# Shaping a nanobody against the Nup35 RRM domain

A glutamine projects from a helix in the RRM domain of the *Drosophila melanogaster* nucleoporin Nup35, offering an amide that can both donate and accept hydrogen bonds. The starting nanobody meets this helix with its CDR1 and CDR2 loops, while CDR3 pairs with a neighbouring strand.

Target sequence: RLSDFWVTIFGFPPGAGSMVLQHFTVCGTIVDVVHAPQNGNWMYVRYSSRIESDKALNYNEKIIAGNVMVGVSRCTDRSVID

Starting nanobody: QVQLQESGGGLVQAGGSLRLSCAASGSTSGIYQVGWYRQAPGKEREFVAAINTDGLTSYRDSVKGRFTISRDNAKNTVYLQMNSLKPEDTAVYYCAALYVRGRRMRNYWGQGTQVTVSS

Backbone model:
Amino acid sequence: RLSDFWVTIFGFPPGAGSMVLQHFTVCGTIVDVVHAPQNGNWMYVRYSSRIESDKALNYNEKIIAGNVMVGVSRCTDRSVID
Amino acid sequence: QVQLQESGGGLVQAGGSLRLSCAASGSTSGIYQVGWYRQAPGKEREFVAAINTDGLTSYRDSVKGRFTISRDNAKNTVYLQMNSLKPEDTAVYYCAALYVRGRRMRNYWGQGTQVTVSS
């Protein structure tokens, strides 16, 4: 299902969103991104397949760019998935 | 509406080099990231390299040190320099532009260019 292709990436500080998105490009083909309003610390990312989103999930609680810890979970926001 | 045109593909012997170009035209100011992806017959499309508007780059591990992505903003063109080519690099290479509309980004794809590396 398409719901399995979406992840929520969160916990990064303000201003890190572009670096975080660039990092997660290595996991697969990104086909859709939804940014949080008002420079929030989360984004939703849809990959083209579950295999790719599973790769993204492996980064949960990992540190990227030397000093930015991120959370990654399955996206549960029905307004995005549906 | 943004349009992407790949060029620079071809046949090359292993160990050789090619430079791919992705020229963007139309409404190019909304482009956030340009990436290269590749697809070999019977395989899934896979990420190769990407560069964003901040100049940050990302590479697939298997191409790091061999491939270099770069951008010429004056020409609205992104290049992929591919050195030390191997037969496993054989694929159709696609460029894709991650285009910003508000708080959403969507990919727009080029038509692809064939790269064939002979042993």

Every structure here, and every gain, loss or lack of change, comes from computation rather than measurement. Numbering runs sequentially along each chain, without an antibody scheme, and residues belong to the nanobody unless marked as the target's. Each variant is built on and compared with the template, the best design so far.

## T57I

Thr57 in CDR2 only grazes target Gln22. What does isoleucine do here?

Prediction: The substitution is predicted to be beneficial and enters the template. Ile57 remains peripheral, while Asn52 gains a hydrogen bond to target Ser18, suggesting an indirect effect on the loop.

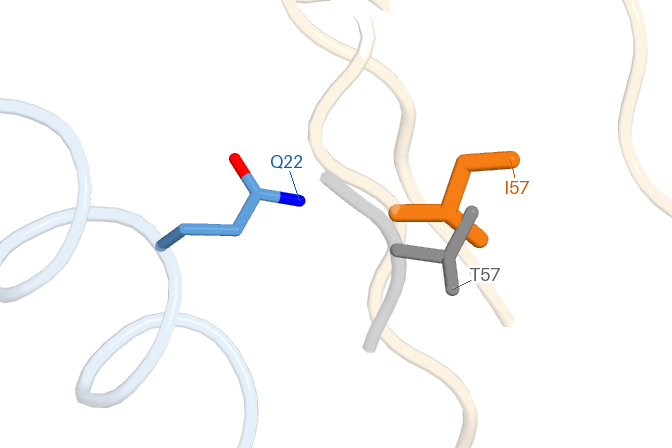
T57I beside target Gln22, with the old side chain gray, the new one orange and the target residue blue. In every panel, a dashed line is a polar contact in that particular model; a bond that most other predictions lack is treated as absent in the text.

## V100R/M105E

In CDR3, Val100 has no stable contact. Met105 lies against target Leu21, Val33 and His35 and pairs with that valine's backbone. How do two charged replacements fare?

Prediction: They are predicted to boost binding slightly, and both are kept. Glu105 preserves the backbone pairing, loses the leucine contact and hydrogen-bonds to target His35, which Arg100 brushes. A polar partner may suit that histidine, though neither substitution is tested alone.

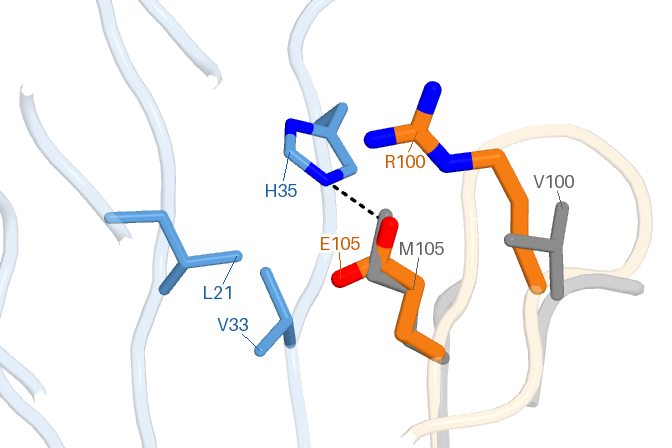
V100R/M105E with target Leu21, Val33 and His35.

## Q33N/S58G

Gln33 in CDR1 hydrogen-bonds to target Gln22 and Thr25, and Ser58 in CDR2 bonds to the same glutamine's side chain and backbone. What if both are shortened?

Prediction: The pair is predicted to be strongly deleterious, so the template stands. No reliable binding arrangement emerges, perhaps because the shorter residues cannot reach their partners on the helix.

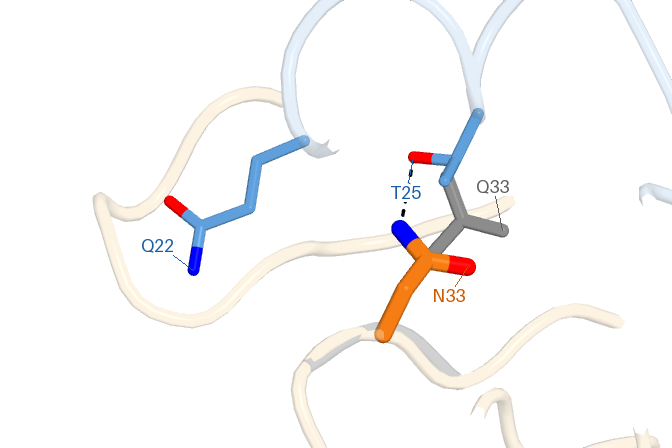
Q33N with target Gln22 and Thr25, the template overlaid on the new pose.

## Y32S/S58D

Tyr32 in CDR1 rests on target Ser18 and Leu21 and bonds to that serine's backbone, while Ser58 bonds to target Gln22. What follows from serine at 32 and aspartate at 58?

Prediction: A boost in binding is predicted, and both substitutions carry forward. Ser32 makes no lasting contact, Asp58 leans on target Val26, and Asn52 loses a hydrogen bond to target Gln22. These contacts do not explain the gain.

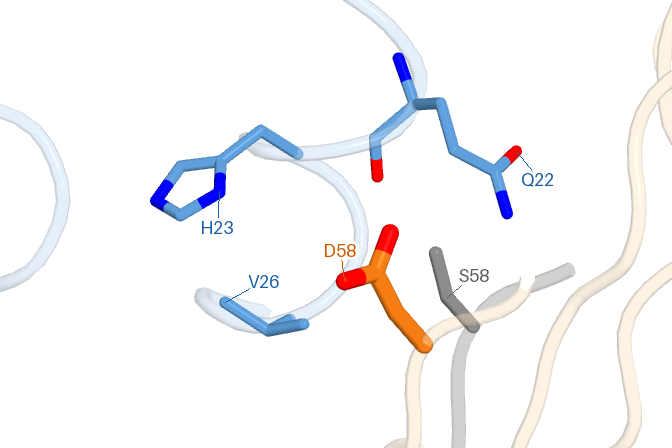
S58D with target Gln22, His23 and Val26.

## Q33L/E105M

Gln33 hydrogen-bonds to target Gln22 and Thr25, and Glu105 to target His35 and the Val33 backbone. How do nonpolar side chains compare?

Prediction: They are predicted to diminish binding sharply and are dropped. The complex cannot be modelled with confidence. Since methionine worked at 105 earlier, lost polar bonding at 33 is the likelier cause.

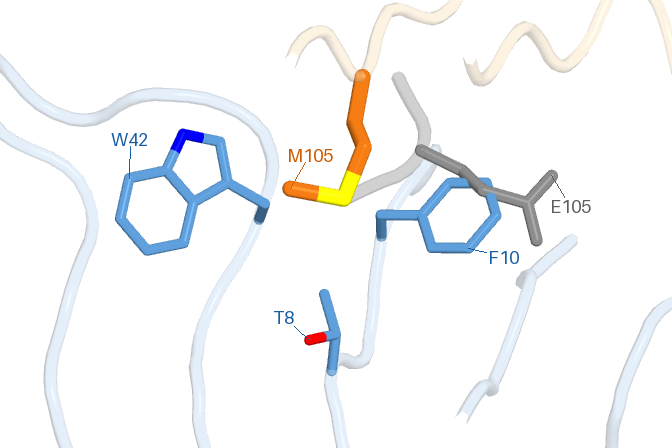
E105M with target Thr8, Phe10 and Trp42, the template overlaid on the new pose.

## E105Y

Glu105 sits against target Val33 and His35, hydrogen-bonding to both. What happens with tyrosine?

Prediction: This single substitution is predicted to be highly deleterious and is discarded. The nanobody finds no convincing placement, possibly because a rigid ring is too bulky beside the paired backbones.

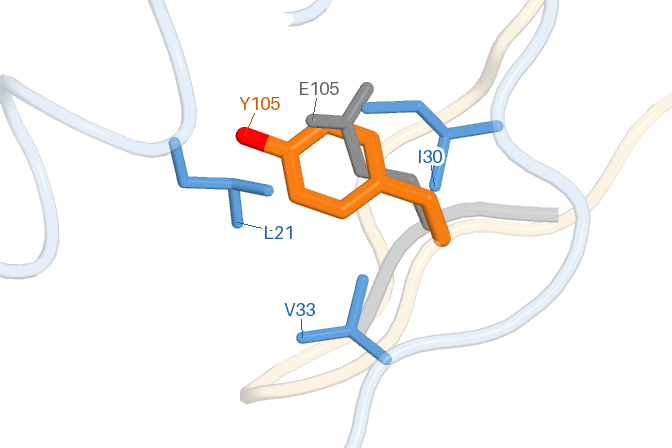
E105Y with target Leu21, Ile30 and Val33.

## Q33D/N52D

Gln33 bonds to target Gln22 and Thr25, and Asn52 in CDR2 touches the same glutamine. What if both become aspartate?

Prediction: Binding is predicted to diminish greatly, leaving the template unchanged. The docking is uncertain. Two nearby carboxylates might repel each other or be costly to bury against the helix.

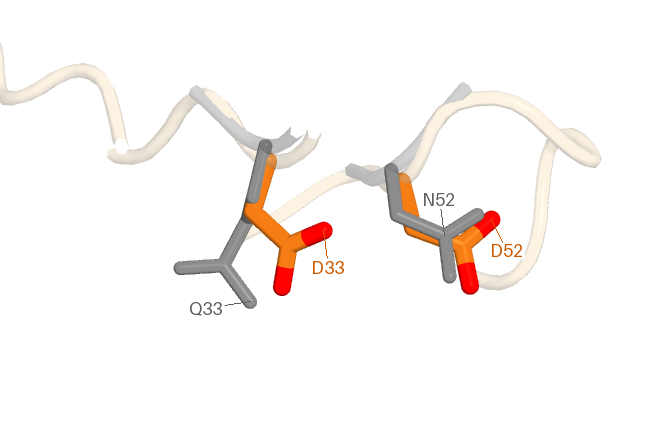
Q33D/N52D, the template overlaid on the new pose, with no target residue close enough to draw.

## Q33H/Y59W

Gln33 bonds to target Gln22 and Thr25, whereas Tyr59 in CDR2 has no regular partner. What do histidine and tryptophan bring?

Prediction: The pair is predicted to be neutral and is not adopted. His33 keeps a bond to target Gln22 and touches target Thr25, and Trp59 skims target Val26. Leu98 gains contact with target Ile30 as Asn107 loses its bond there, so the changes may cancel.

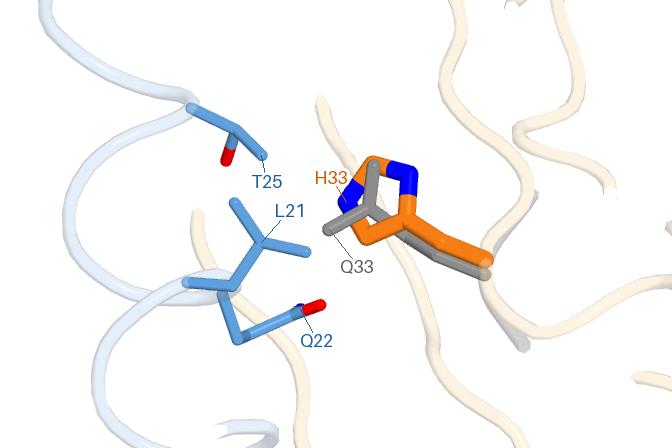
Q33H with target Leu21, Gln22 and Thr25.

## R100F/E105N

Arg100 lies against target His35, and Glu105 bonds to target His35 and Val33. What is the effect of uncharged phenylalanine and asparagine?

Prediction: A strongly deleterious effect is predicted, and neither is kept. No trustworthy pose results. Disturbed contacts around the histidine could be responsible, but the two substitutions cannot be separated.

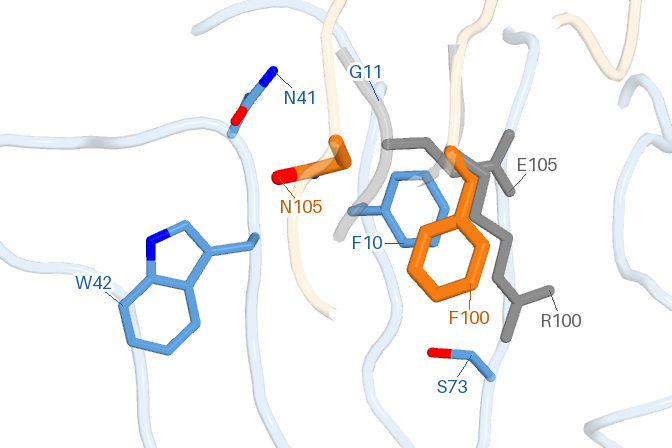
R100F/E105N with target Phe10, Gly11, Asn41, Trp42 and Ser73, the template overlaid on the new pose.

## D58T/R104Y

Asp58 touches target Val26. Arg104 in CDR3 forms a salt bridge with target Asp32 and lies over target Val34. How do threonine and tyrosine perform?

Prediction: The variant is predicted to diminish binding severely and is set aside. Its orientation is unresolved. Tyrosine cannot form the salt bridge, a plausible cause, although Thr58 may contribute.

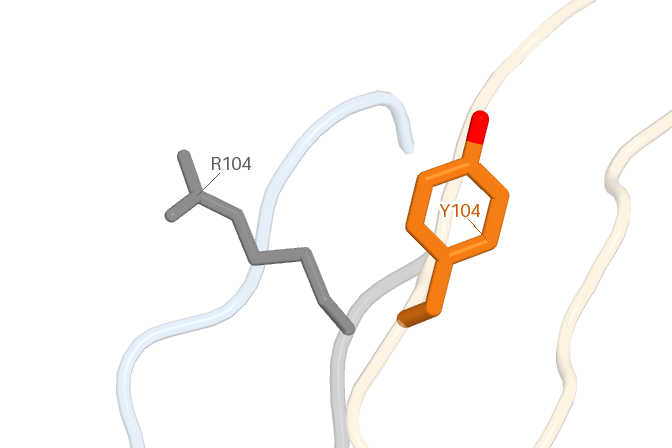
R104Y, the template overlaid on the new pose, with no target residue within drawing range.

## N107V

Asn107 in CDR3 hydrogen-bonds to the backbone of target Ile30. What does a nonpolar valine change?

Prediction: Valine is predicted to be beneficial and joins the template. It nestles against target Ile30 and Val31 and pairs with the latter's backbone, which may extend the strand pairing. The nanobody shifts: framework Tyr37, Glu44 and Phe47 make new helix contacts, and Gln33 loses its bond to target Gln22.

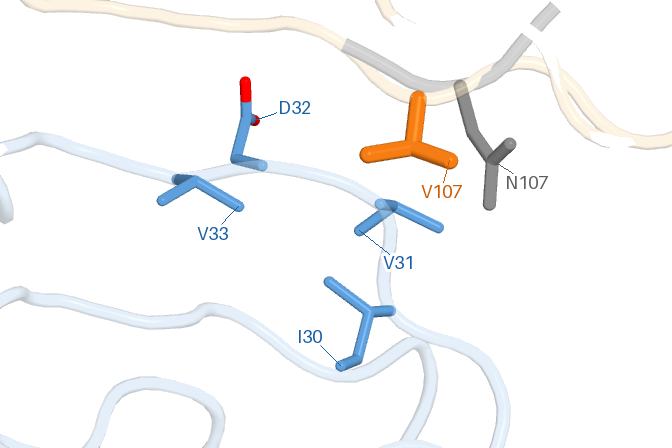
N107V with target Ile30, Val31, Asp32 and Val33.

## Q33S/N52D

Gln33 now only brushes target Ser18, and Asn52 has no consistent contact. What comes of serine and aspartate in their places?

Prediction: Together they are predicted to boost binding, and both are retained. The pose moves again. Ser33 hydrogen-bonds to target Ser18 and Gln22, which also gain bonds from Ser32 and Tyr37, respectively. Asp52 just reaches target Gly15 and Met19. A small hydroxyl side chain may let the helix settle closer, though the credit belongs to the pair.

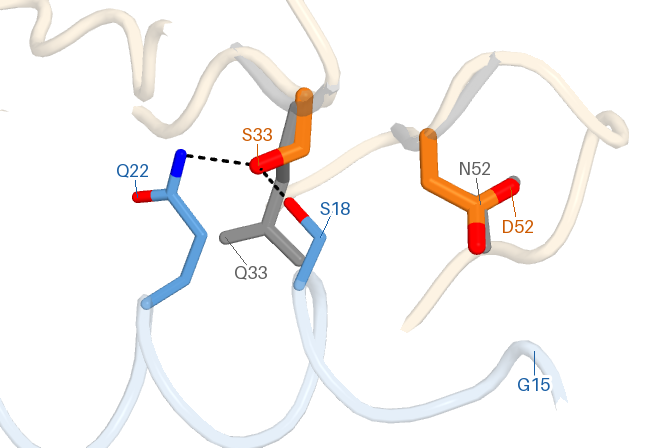
Q33S/N52D with target Gly15, Ser18 and Gln22, the previous template overlaid on the new pose.

## R100T/E105I

Arg100 rests on target His35. Glu105 bonds to target Ser18 and His35, touches target Leu21 and pairs with target Val33. How do threonine and isoleucine compare?

Prediction: The exchange is predicted to be neutral, so the template stays. Thr100 loses contact, and Ile105 keeps the packing and backbone pairing without the side-chain bonds. Ser32 and Ser33 also release target Ser18. Nonpolar contact and a new bond from Arg45 to the backbone of target Thr25 may compensate.

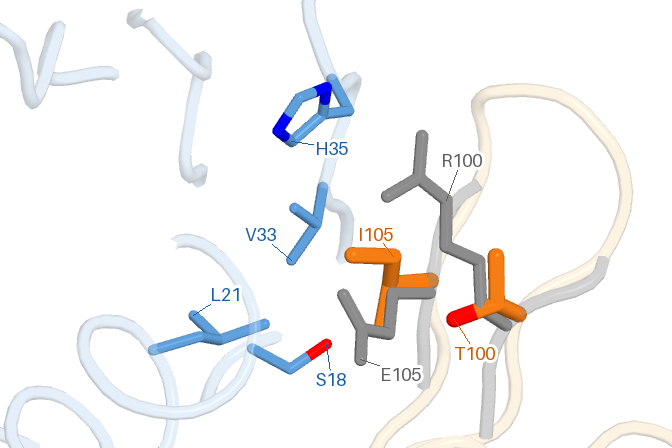
R100T/E105I with target Ser18, Leu21, Val33 and His35.

## D58A/V107P

Asp58 now contacts target Met19 and bonds to target His23 and the Ala65 backbone. Val107 touches target Thr25 and Ile30. What do alanine and proline do?

Prediction: They are predicted to be deleterious and are not carried forward. Ala58 touches only target Ala65, and Pro107 only target Ile30. Losing the aspartate's hydrogen bonds is one likely cost.

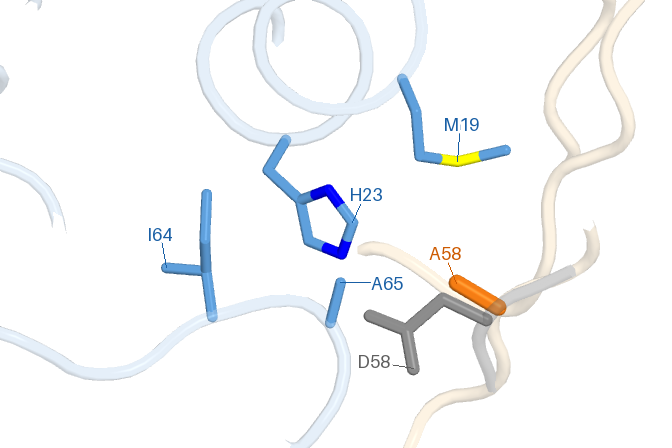
D58A with target Met19, His23, Ile64 and Ala65.

## G30S/D58S

Gly30 in CDR1 has no stable partner, while Asp58 engages target Met19, His23 and Ala65. What if both become serine?

Prediction: Diminished binding is predicted, and the template holds. Ser30 stays unengaged, Ser58 merely grazes target Gln22, and the nanobody shifts, losing bonds from Ser32 and Ser33 to the helix. Serine may be too short to take over the aspartate's role.

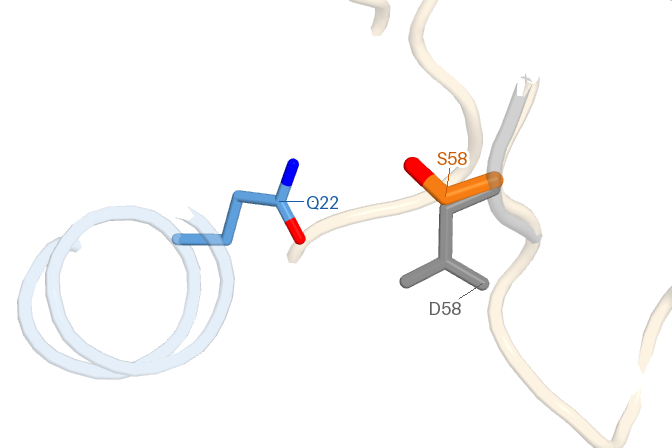
D58S with target Gln22, the template overlaid on the new pose.

## D54G/V107P

Asp54 in CDR2 skims target Gly15, and Val107 meets target Thr25 and Ile30. How does glycine fare alongside proline?

Prediction: This pair is predicted to be slightly beneficial and becomes part of the template. Gly54 has no steady partner and Pro107 touches target Ile30, so the contacts offer no clear explanation. Proline's acceptance here suggests that D58A drove the loss in D58A/V107P.

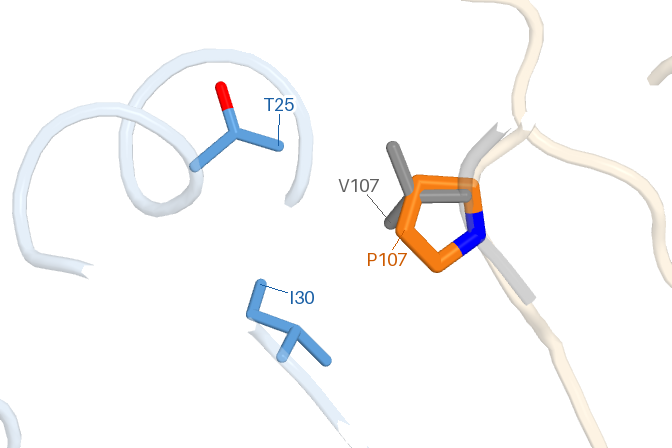
V107P with target Thr25 and Ile30.

## I57V

Ile57 makes only glancing contact with target Met19. Does trimming it to valine matter?

Prediction: The substitution is predicted to be neutral, and isoleucine stays. Val57 lightly touches target Met19 and Ala65, probably too peripheral for one carbon to count.

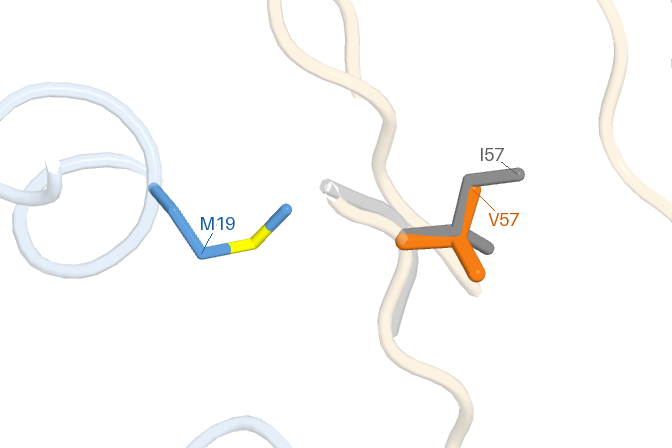
I57V with target Met19.

## S33Q/R100T

Ser33 fits against target Ser18 and Gln22, bonding to both, and Arg100 touches target His35. What happens when glutamine returns at 33, with threonine at 100?

Prediction: The variant is predicted to be strongly deleterious and is rejected. It yields no dependable complex. Thr100 was tolerated alongside E105I, so the likelier problem is that glutamine no longer fits the shifted interface.

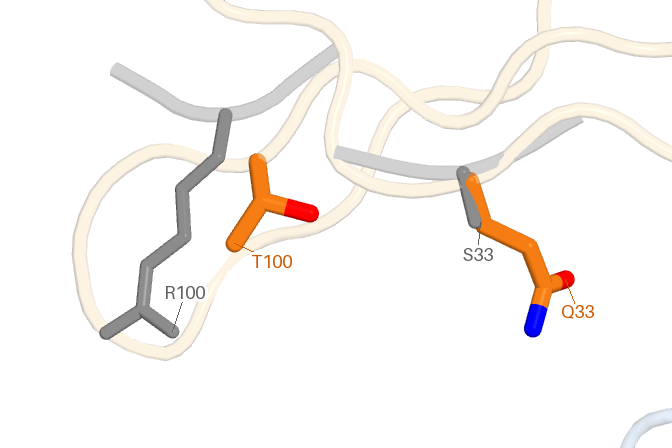
S33Q/R100T, the template overlaid on the new pose, with no target residue near enough to show.

## The resulting design

The best design is the template produced by D54G/V107P. It carries Y32S/Q33S/N52D/D54G/T57I/S58D/V100R/M105E/N107P, has a confidently modelled interface and is predicted to bind far better than the start.

Final nanobody: QVQLQESGGGLVQAGGSLRLSCAASGSTSGISSVGWYRQAPGKEREFVAAIDTGGLIDYRDSVKGRFTISRDNAKNTVYLQMNSLKPEDTAVYYCAALYRRGRRERPYWGQGTQVTVSS

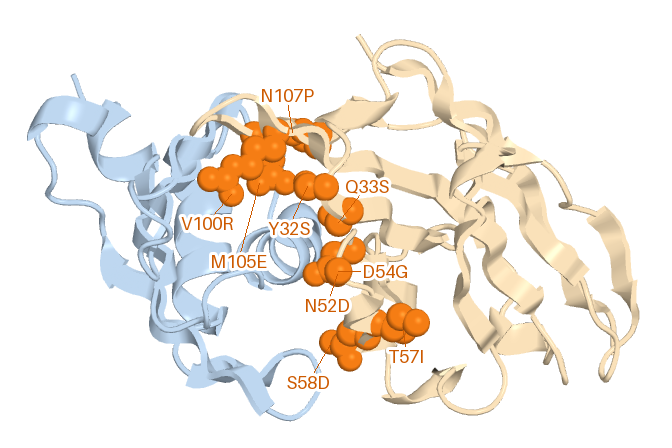
The final complex, with the target pale blue, the nanobody pale orange and side chains that differ from the start as orange spheres.

## What this target wants from a binder

Along the helix, the predictions favor hydrogen bonds around target Gln22 and Ser18. In the final pose these come from small serines at 32 and 33, framework Tyr37 and the backbones of Gly35 and Ala96. Nonpolar Ala50, Leu56 and Leu98 cover target Met19 and Leu21. Aspartate is preferred at 58, where it reaches target His23 and the Ala65 backbone.

Along the strand, the favored designs keep Arg103 paired with the backbone of target His35, and Arg104 salt-bridged to target Asp32. Position 105 accepts glutamate or, alongside Thr100, isoleucine. Position 107 suits a compact nonpolar residue against target Ile30.

The predictions argue against tyrosine at 105 and, from paired substitutions only, against shrinking Asp58, removing Arg104, or placing asparagine at 105 or asparagine, leucine or aspartate at 33. Preferences also depend on the pose: glutamine at 33 serves the early interface but appears best avoided once the nanobody has shifted.